The target is an ATPase from Bacillales.

Target sequence: MAFTTGLITNTRATGTAASNVVVSVRNTSNASAMMIVEVFGVPYSTLALTPLYVTGYYVPAMSSDVREFFIAGNVAYEVQVSSPYPLANVVCSMYGLDEFGNLVTEQRVLQSELTEITALSLPV

Starting binder sequence: SPYNPLYVEIKLPMPDGKHYLVVEINREKDGTFLLTVFKKPIGTHRREVLYRAATTSMRKLRRLVKDVLRKYGAEKSIPFAMKFVKLLQN

Structure prediction before any mutation:
């Protein structure tokens, strides 16, 4: 079981809106949670969904992890997350940041907006 | 292949309970895999690079990752790590 933002449009009048996407994870449980994050982009040059980053990591009990992925030059991007151990104790959100580090309006995805999918697109 | 990620990272707790072992693999445009392995005290931004290598061979990359995991007490994580490394296979 995994969750996705779906494809997030990243165009603006010139260039791309977000240069980075932040993935924030909060582990509210008393046990370490393993997270797998897959980030996909749609580059200007190909317009094809392209896997960019795959990371697997533990978030300690009652703790958080906040990390950034560079996605500039992509007209769209998608973030997928999975926790092979209980997801019910993990809350995720994603935020687009522009090249100046400011939040990109409308590129905020809260846990309740994530779509459940059967599996990560790159199986791990 | 367009389905191979540019970057794979695996962050594992070390047996001492005080550090993470981080295995980082970047795939360059020319097909070279850049392997960086570092240890990071939990709760800090500091890192100590333990090993670096570059190779175009998936076979060698798999061997190097396994050797590093054995060396630093993470042998039990080899099956998990190989799932991530496999994503780089063309």
């Amino acid at each position: 079981m995994a969750f996705t933002t779906g494809l997030i449009t990243n165009t603006r009048a010139t260039g791309t809106a977000a240069s980075n996407v932040v993935v924030s994870v909060r582990n509210t449980s008393n046990a370490s949670a393993m997270m797998i994050v897959e980030v996909f982009g749609v580059p200007y040059s190909t317009l094809a969904l392209t896997p960019l980053y795959v990371t697997g990591y533990y978030v300690p009990a009652m703790s958080s992890d906040v990390r950034e992925f560079f996605i500039a030059g992509n007209v769209a991007y998608e973030v997928q997350v999975s926790s092979p151990y209980p997801l019910a104790n993990v809350v995720c959100s994603m935020y687009g940041l522009d090249e100046f580090g400011n939040l990109v309006t409308e590129q905020r995805v809260l846990q309740s907006e994530l779509t459940e999918i059967t599996a990560l697109s790159l199986p791990v | 292949s367009p389905y191979n990620p540019l970057y794979v990272e695996i962050k594992l707790p070390m047996p001492d309970g005080k550090h993470y072992l981080v295995v980082e693999i970047n795939r360059e445009k020319d097909g070279t895999f850049l392997l960086t392995v570092f240890k990071k005290p939990i709760g800090t931004h500091r890192r100590e690079v333990l090993y670096r290598a570059a190779t175009t061979s998936m076979r060698k990359l798999r061997r190097l990752v396994k050797d590093v995991l054995r060396k630093y007490g993470a042998e039990k994580s080899i099956p998990f790590a190989m799932k991530f490394v496999k994503l780089l296979q063309n």

All structures here are computer models, and every effect on binding is predicted from them rather than measured.

The first mutant carries Tyr7Phe in binder strand 1, where the tyrosine makes backbone hydrogen bonds with target Leu52 and Val54 and rests against Tyr53. Predicted affinity is essentially unchanged, and the starting design remains the incumbent, the best design so far. Phenylalanine keeps the same contacts, suggesting that the hydroxyl adds little.

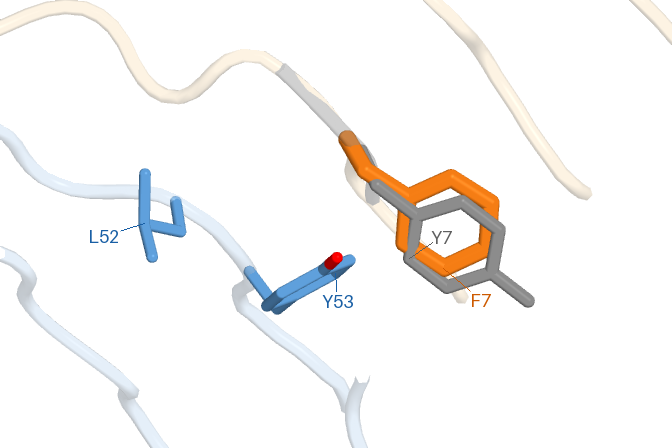
Tyr7Phe beside target Leu52 and Tyr53, with the old side chain in gray, the new one in orange and target residues in blue. Throughout, dashed lines are the polar contacts of just the one model drawn; the description keeps to bonds found in a majority of the models.

Ile10Val shortens a strand 1 side chain that only grazes target Gly56. The mutation is predicted to improve binding and is carried forward. Valine is just as marginal a contact, but the binder's N-terminal segment shifts: Asn4 and Leu6 now meet target Thr50 and Pro51, respectively, while Pro5 leaves target Val54 and Leu122 and Leu6 loses its backbone hydrogen bond with target Leu52. The benefit may therefore be indirect, arising from how the strand settles.

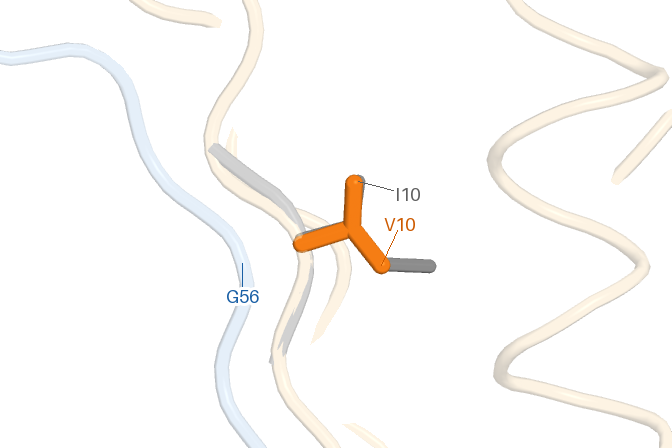
Ile10Val beside target Gly56.

Tyr7Gln replaces the ring lying against target Tyr53 with a flexible amide, at a position whose backbone pairs with target Leu52 and Val54. Predicted affinity decreases, so tyrosine stays. Glutamine preserves these contacts, while binder residues 4 to 6 revert to their starting interactions. That reversal may contribute, but the contacts at position 7 do not explain the loss.

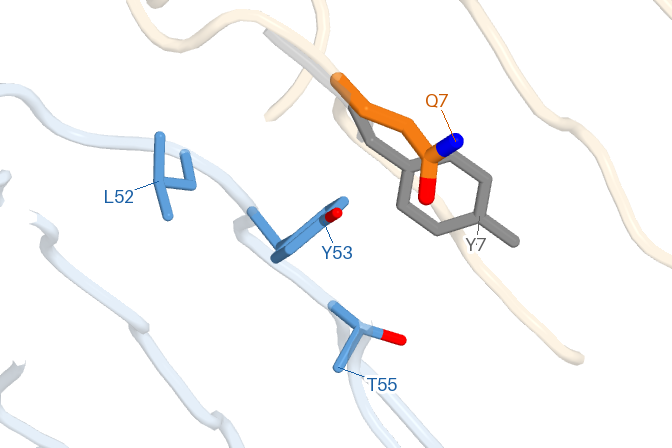
Tyr7Gln with target Leu52, Tyr53 and Thr55.

Glu9Trp alters a strand 1 residue that pairs with the backbone of target Val54 and Gly56, touches Thr55 and forms a salt bridge with Arg67. This mutant is expected to be a much weaker binder and is set aside. Tryptophan loses the salt bridge but keeps the pairing, contacts target Tyr53, Thr55 and Phe69, and hydrogen-bonds to Thr55. Neighboring strand residues also gain contacts, yet binder Lys83 and Phe84 lose target Val124, and binder Leu87 loses target Val54. Accommodating the bulky, uncharged ring may pull helix 2 out of position.

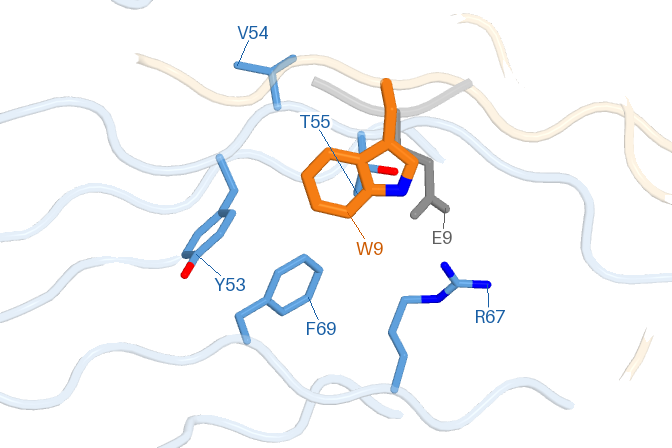
Glu9Trp among target Tyr53, Val54, Thr55, Arg67 and Phe69.

In binder helix 2, Phe84Trp enlarges a ring nestled among target Ile36, Val54, Thr55, Gly56 and Val124. The mutation is predicted to impair binding severely, and the incumbent stands. No reliable bound arrangement emerges, so new contacts cannot be assigned. The site probably fits a phenyl ring too closely to accept an indole.

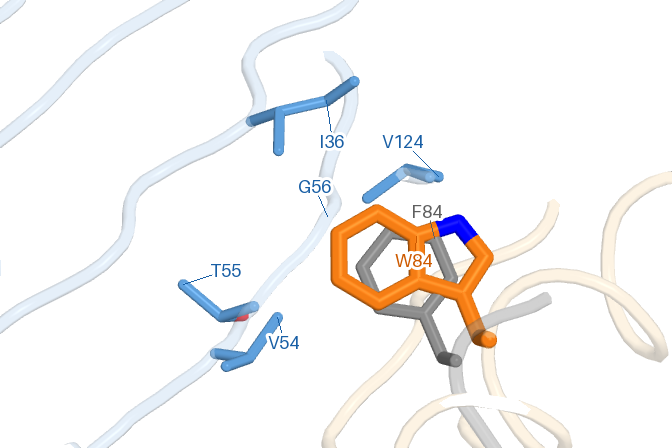
Phe84Trp with target Ile36, Val54, Thr55, Gly56 and Val124.

Val8Thr exchanges a methyl group for a hydroxyl on a strand 1 residue that lightly brushes target Val54. Predicted affinity decreases sharply, and valine is retained. The complex can no longer be modelled with confidence. Because the two side chains are similar in shape, polarity is the likely problem, perhaps through disturbed packing within the binder.

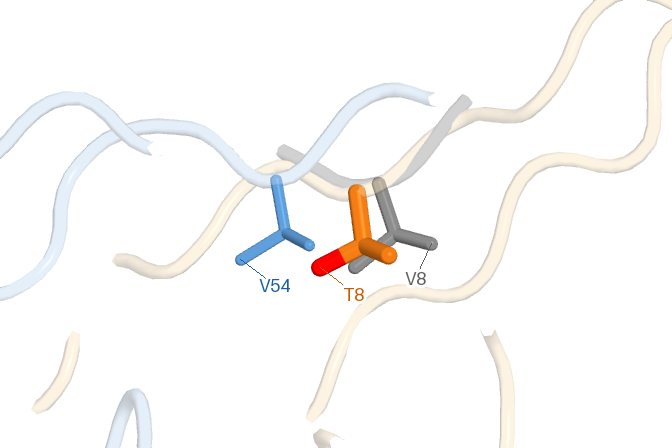
Val8Thr near target Val54.

Lys83Trp puts an aromatic group in place of a helix 2 lysine that leans on target Val124. It is expected to hurt binding considerably and is not kept. Tryptophan still touches Val124, so the contacts leave this large effect unexplained.

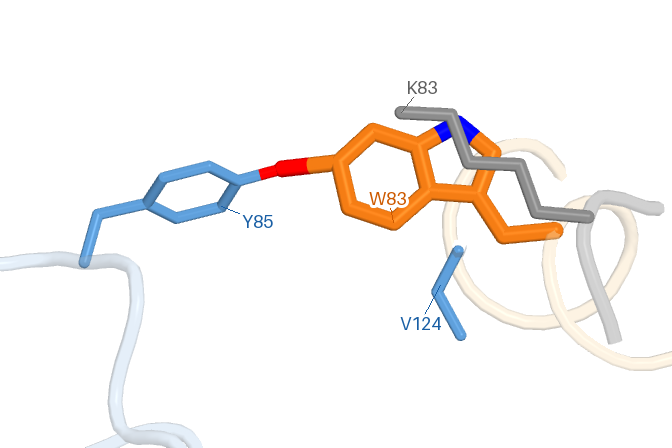
Lys83Trp with target Tyr85 and Val124.

One helical turn farther along, Leu87Val trims a side chain in contact with target Val54, Leu122 and Val124. Predicted affinity increases, and this mutant, which also carries Ile10Val, becomes the incumbent. Valine keeps Val54 and Leu122 but gives up Val124, and elsewhere binder Tyr20 comes to rest on target Tyr58. A smaller hydrophobic residue may let the whole binder sit more favorably against the target.

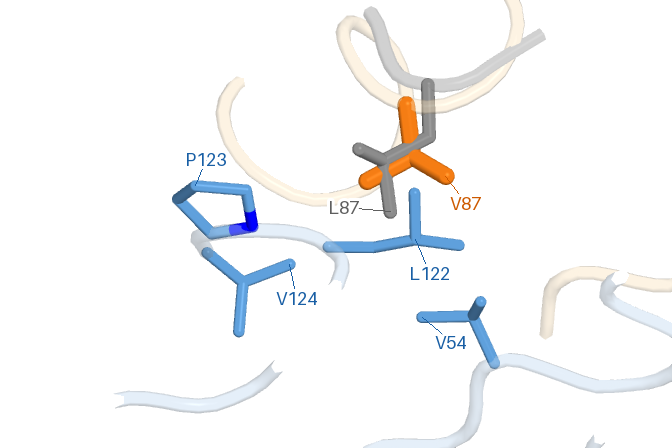
Leu87Val among target Val54, Leu122, Pro123 and Val124.

His19Asn changes a strand 2 residue that has no persistent contact with the target. Binding is predicted to stay about the same, and histidine remains. Asparagine does not engage the target either, which is consistent with a position outside the interface.

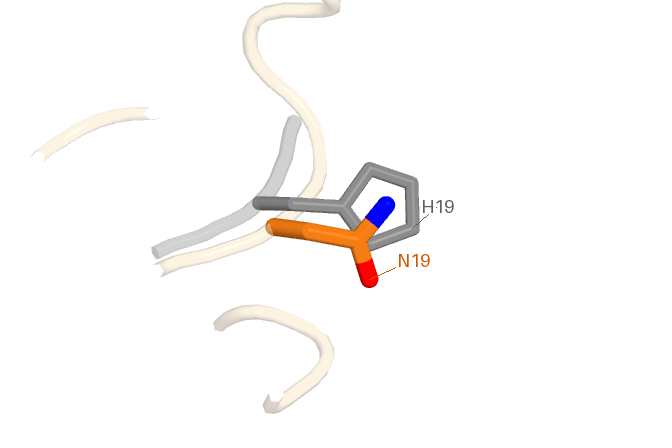
His19Asn, with no target residue near enough to be shown.

Val87Phe introduces a ring where the incumbent's valine meets target Val54 and Leu122. The mutation is predicted to diminish binding, so valine is kept. Phenylalanine holds both partners and also reaches target Pro123 and Val124, but binder Tyr20 loses target Tyr58. Since leucine also lacks that distant contact, bulk at position 87 may gain local packing at the expense of the overall fit.

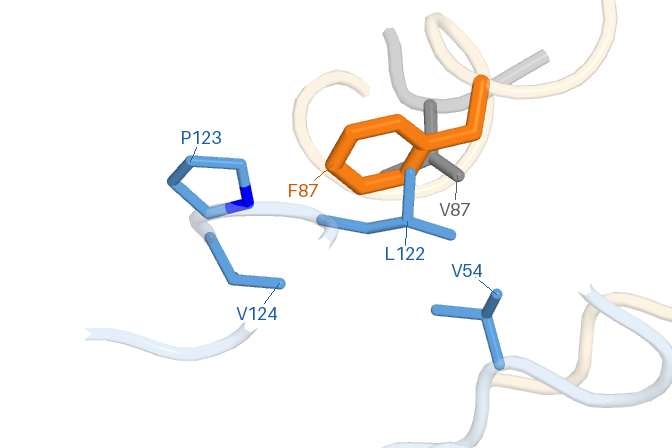
Val87Phe among target Val54, Leu122, Pro123 and Val124.

Val8Tyr places a phenol ring at the strand 1 position that makes only glancing contact with target Val54. A far weaker binder is expected, and the mutation is dropped. Modelling yields no trustworthy placement on the target. Together with the threonine result, this suggests that position 8 needs a side chain that is both compact and nonpolar.

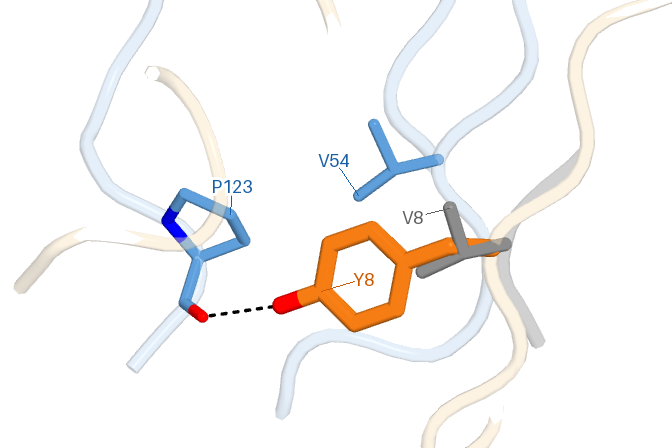
Val8Tyr near target Val54 and Pro123.

Lys11Glu reverses a charge in strand 1, where the lysine pairs with the backbone of target Gly56, lies against Tyr57 and sits close to the similarly charged Arg67. It is predicted to boost binding greatly and joins Ile10Val and Leu87Val in the incumbent. Glutamate retains the Gly56 and Tyr57 contacts, and adds a hydrogen bond to the backbone of target Tyr58 and a salt bridge with Arg67. Relief of repulsion and the new polar contacts probably account for the gain, even though the positive binder residues Lys40 and Arg47 now lie near target Arg67.

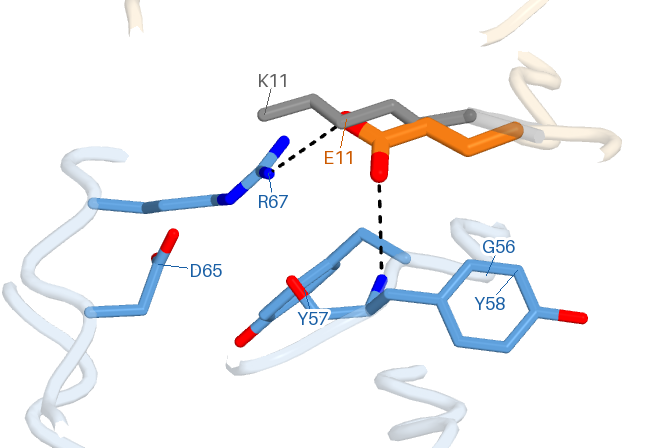
Lys11Glu with target Gly56, Tyr57, Tyr58, Asp65 and Arg67.

Tyr7Gln is tested again in this new background, where the tyrosine touches target Thr55 as well as Tyr53 and still pairs with Leu52 and Val54. Predicted affinity hardly moves, and the incumbent is unchanged. Glutamine keeps all but the Thr55 contact. Binder Phe84 also loses target Thr55, whereas binder Glu9 gains it and binder Leu6 reaches target Tyr53. These adjustments may compensate, and the earlier penalty for glutamine appears to depend on the rest of the sequence.

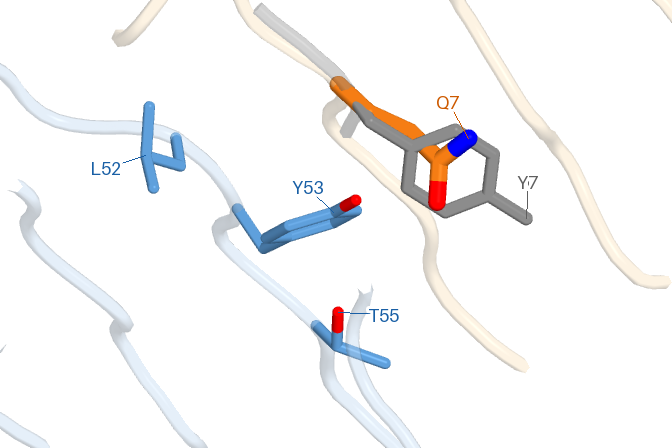
Tyr7Gln beside target Leu52, Tyr53 and Thr55.

Tyr7Trp enlarges the same ring, which lies across target Tyr53 and Thr55. The mutant is expected to bind about as well as the incumbent and is not adopted. Tryptophan maintains the backbone pairing and the Tyr53 contact but not the one with Thr55. Every variant at this position preserves the pairing, which may matter more than the shape of the side chain.

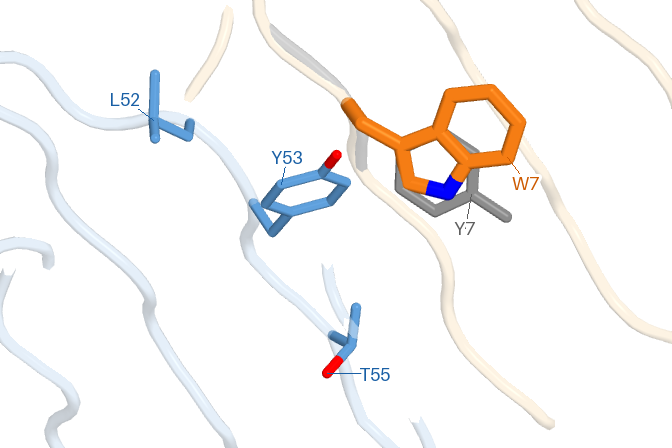
Tyr7Trp beside target Leu52, Tyr53 and Thr55.

In binder strand 2, Tyr20Leu removes an aromatic ring that rests on target Tyr58. The predicted effect is negligible, so tyrosine stays. Leucine contacts Tyr58 too, implying that an aliphatic surface serves about as well here.

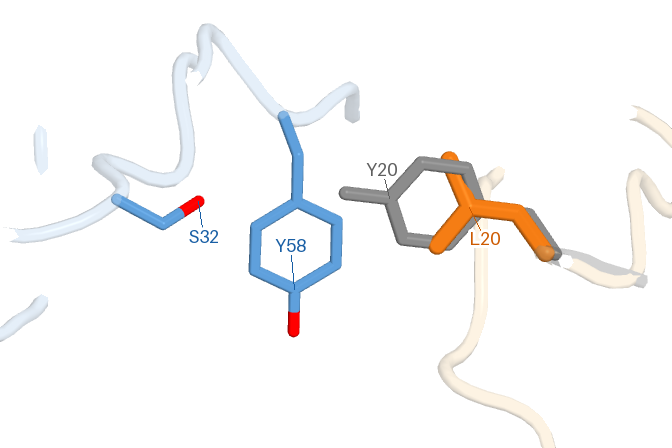
Tyr20Leu with target Ser32 and Tyr58.

Phe84Asp substitutes a short acidic side chain for the helix 2 ring that covers target Ile36, Val54, Thr55, Gly56 and Val124. Predicted affinity decreases steeply, and phenylalanine is retained. Aspartate only skims Val54 and Val124. It probably leaves the site unfilled while placing a charge in largely nonpolar surroundings.

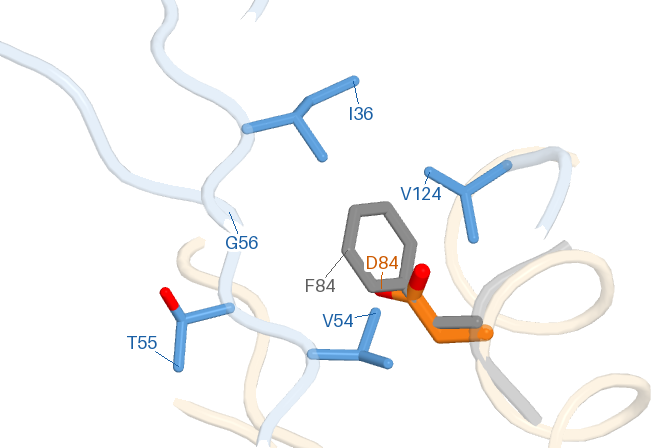
Phe84Asp with target Ile36, Val54, Thr55, Gly56 and Val124.

Asp30Ser removes a charge from a binder loop residue with no lasting target contact. It is expected neither to help nor to hurt appreciably, and it is not carried forward. Serine likewise finds no steady partner on the target, the likely reason for the neutral result.

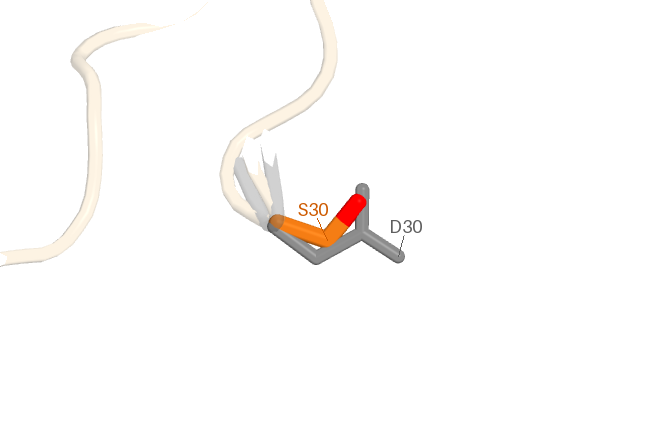
Asp30Ser, with no target residue close enough to appear.

Glu9Asp shortens the strand 1 acid that forms a salt bridge with target Arg67 and pairs through its backbone with Val54 and Gly56. Predicted binding is comparable, and the incumbent stands. Aspartate keeps the pairing and hydrogen-bonds to target Thr55, but neither it nor binder Glu11 now bridges to Arg67. Meanwhile, binder Arg47 is no longer close to that arginine, binder Val8 gains contact with target Val54, and binder Tyr7 loses target Thr55. These changes may offset one another, or the salt bridges themselves may matter less than avoiding a positive charge at position 11.

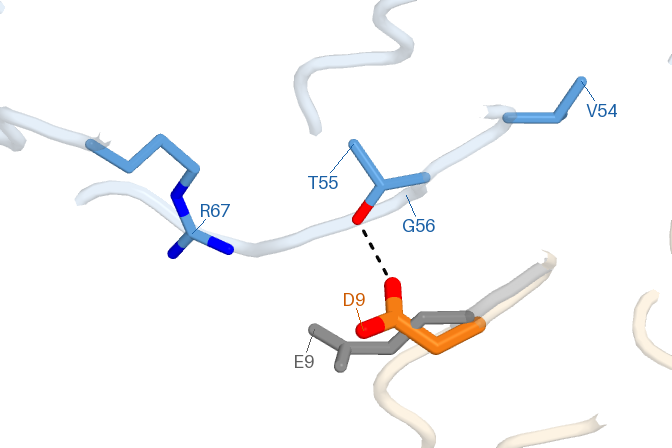
Glu9Asp with target Val54, Thr55, Gly56 and Arg67.

The best design overall combines Ile10Val, Lys11Glu and Leu87Val. It is expected to be a much stronger binder than the starting design, and its interface is modelled with confidence.

Final binder sequence: SPYNPLYVEVELPMPDGKHYLVVEINREKDGTFLLTVFKKPIGTHRREVLYRAATTSMRKLRRLVKDVLRKYGAEKSIPFAMKFVKVLQN

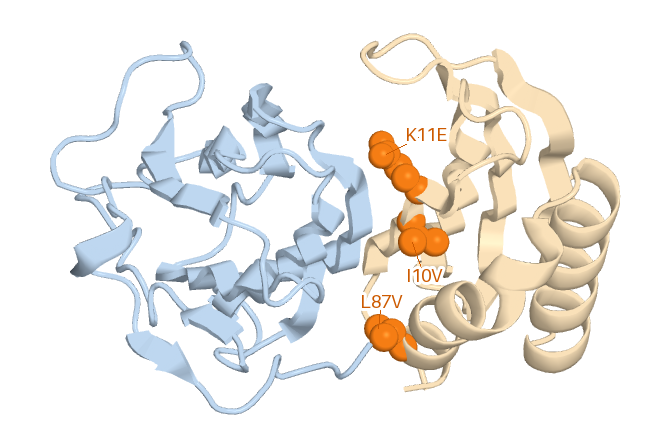
The whole final complex, with the target in pale blue, the binder in pale orange and the side chains that differ from the start as orange spheres.

The predictions favor a binder that lays strand 1 alongside the target strand running from Leu52 to Tyr58, with backbone hydrogen bonds from binder positions 7, 9 and 11. Position 7 accepts phenylalanine, tyrosine or tryptophan, whereas glutamine is tolerated in only one of the two backgrounds tested. Near target Arg67, acidic side chains are favored: glutamate is far preferable to lysine at position 11, and either glutamate or aspartate suits position 9. In between, valine is preferred to threonine or tyrosine at position 8 and to isoleucine at position 10, although neither position has much direct contact with the target.

On helix 2, the predictions favor hydrophobic side chains of the appropriate size: phenylalanine at position 84, against the target patch around Ile36, Val54 and Val124, and a compact valine at position 87, beside target Leu122. Binder position 20 can meet target Tyr58 with tyrosine or leucine, and positions 19 and 30 are indifferent to the mutations tried. The changes to avoid are tryptophan at positions 9, 83 or 84, aspartate at 84, a polar or bulky residue at 8, a positive charge at 11 and a large side chain at 87. Extra local contact from a bigger residue does not by itself raise predicted affinity, particularly when another part of the interface loosens.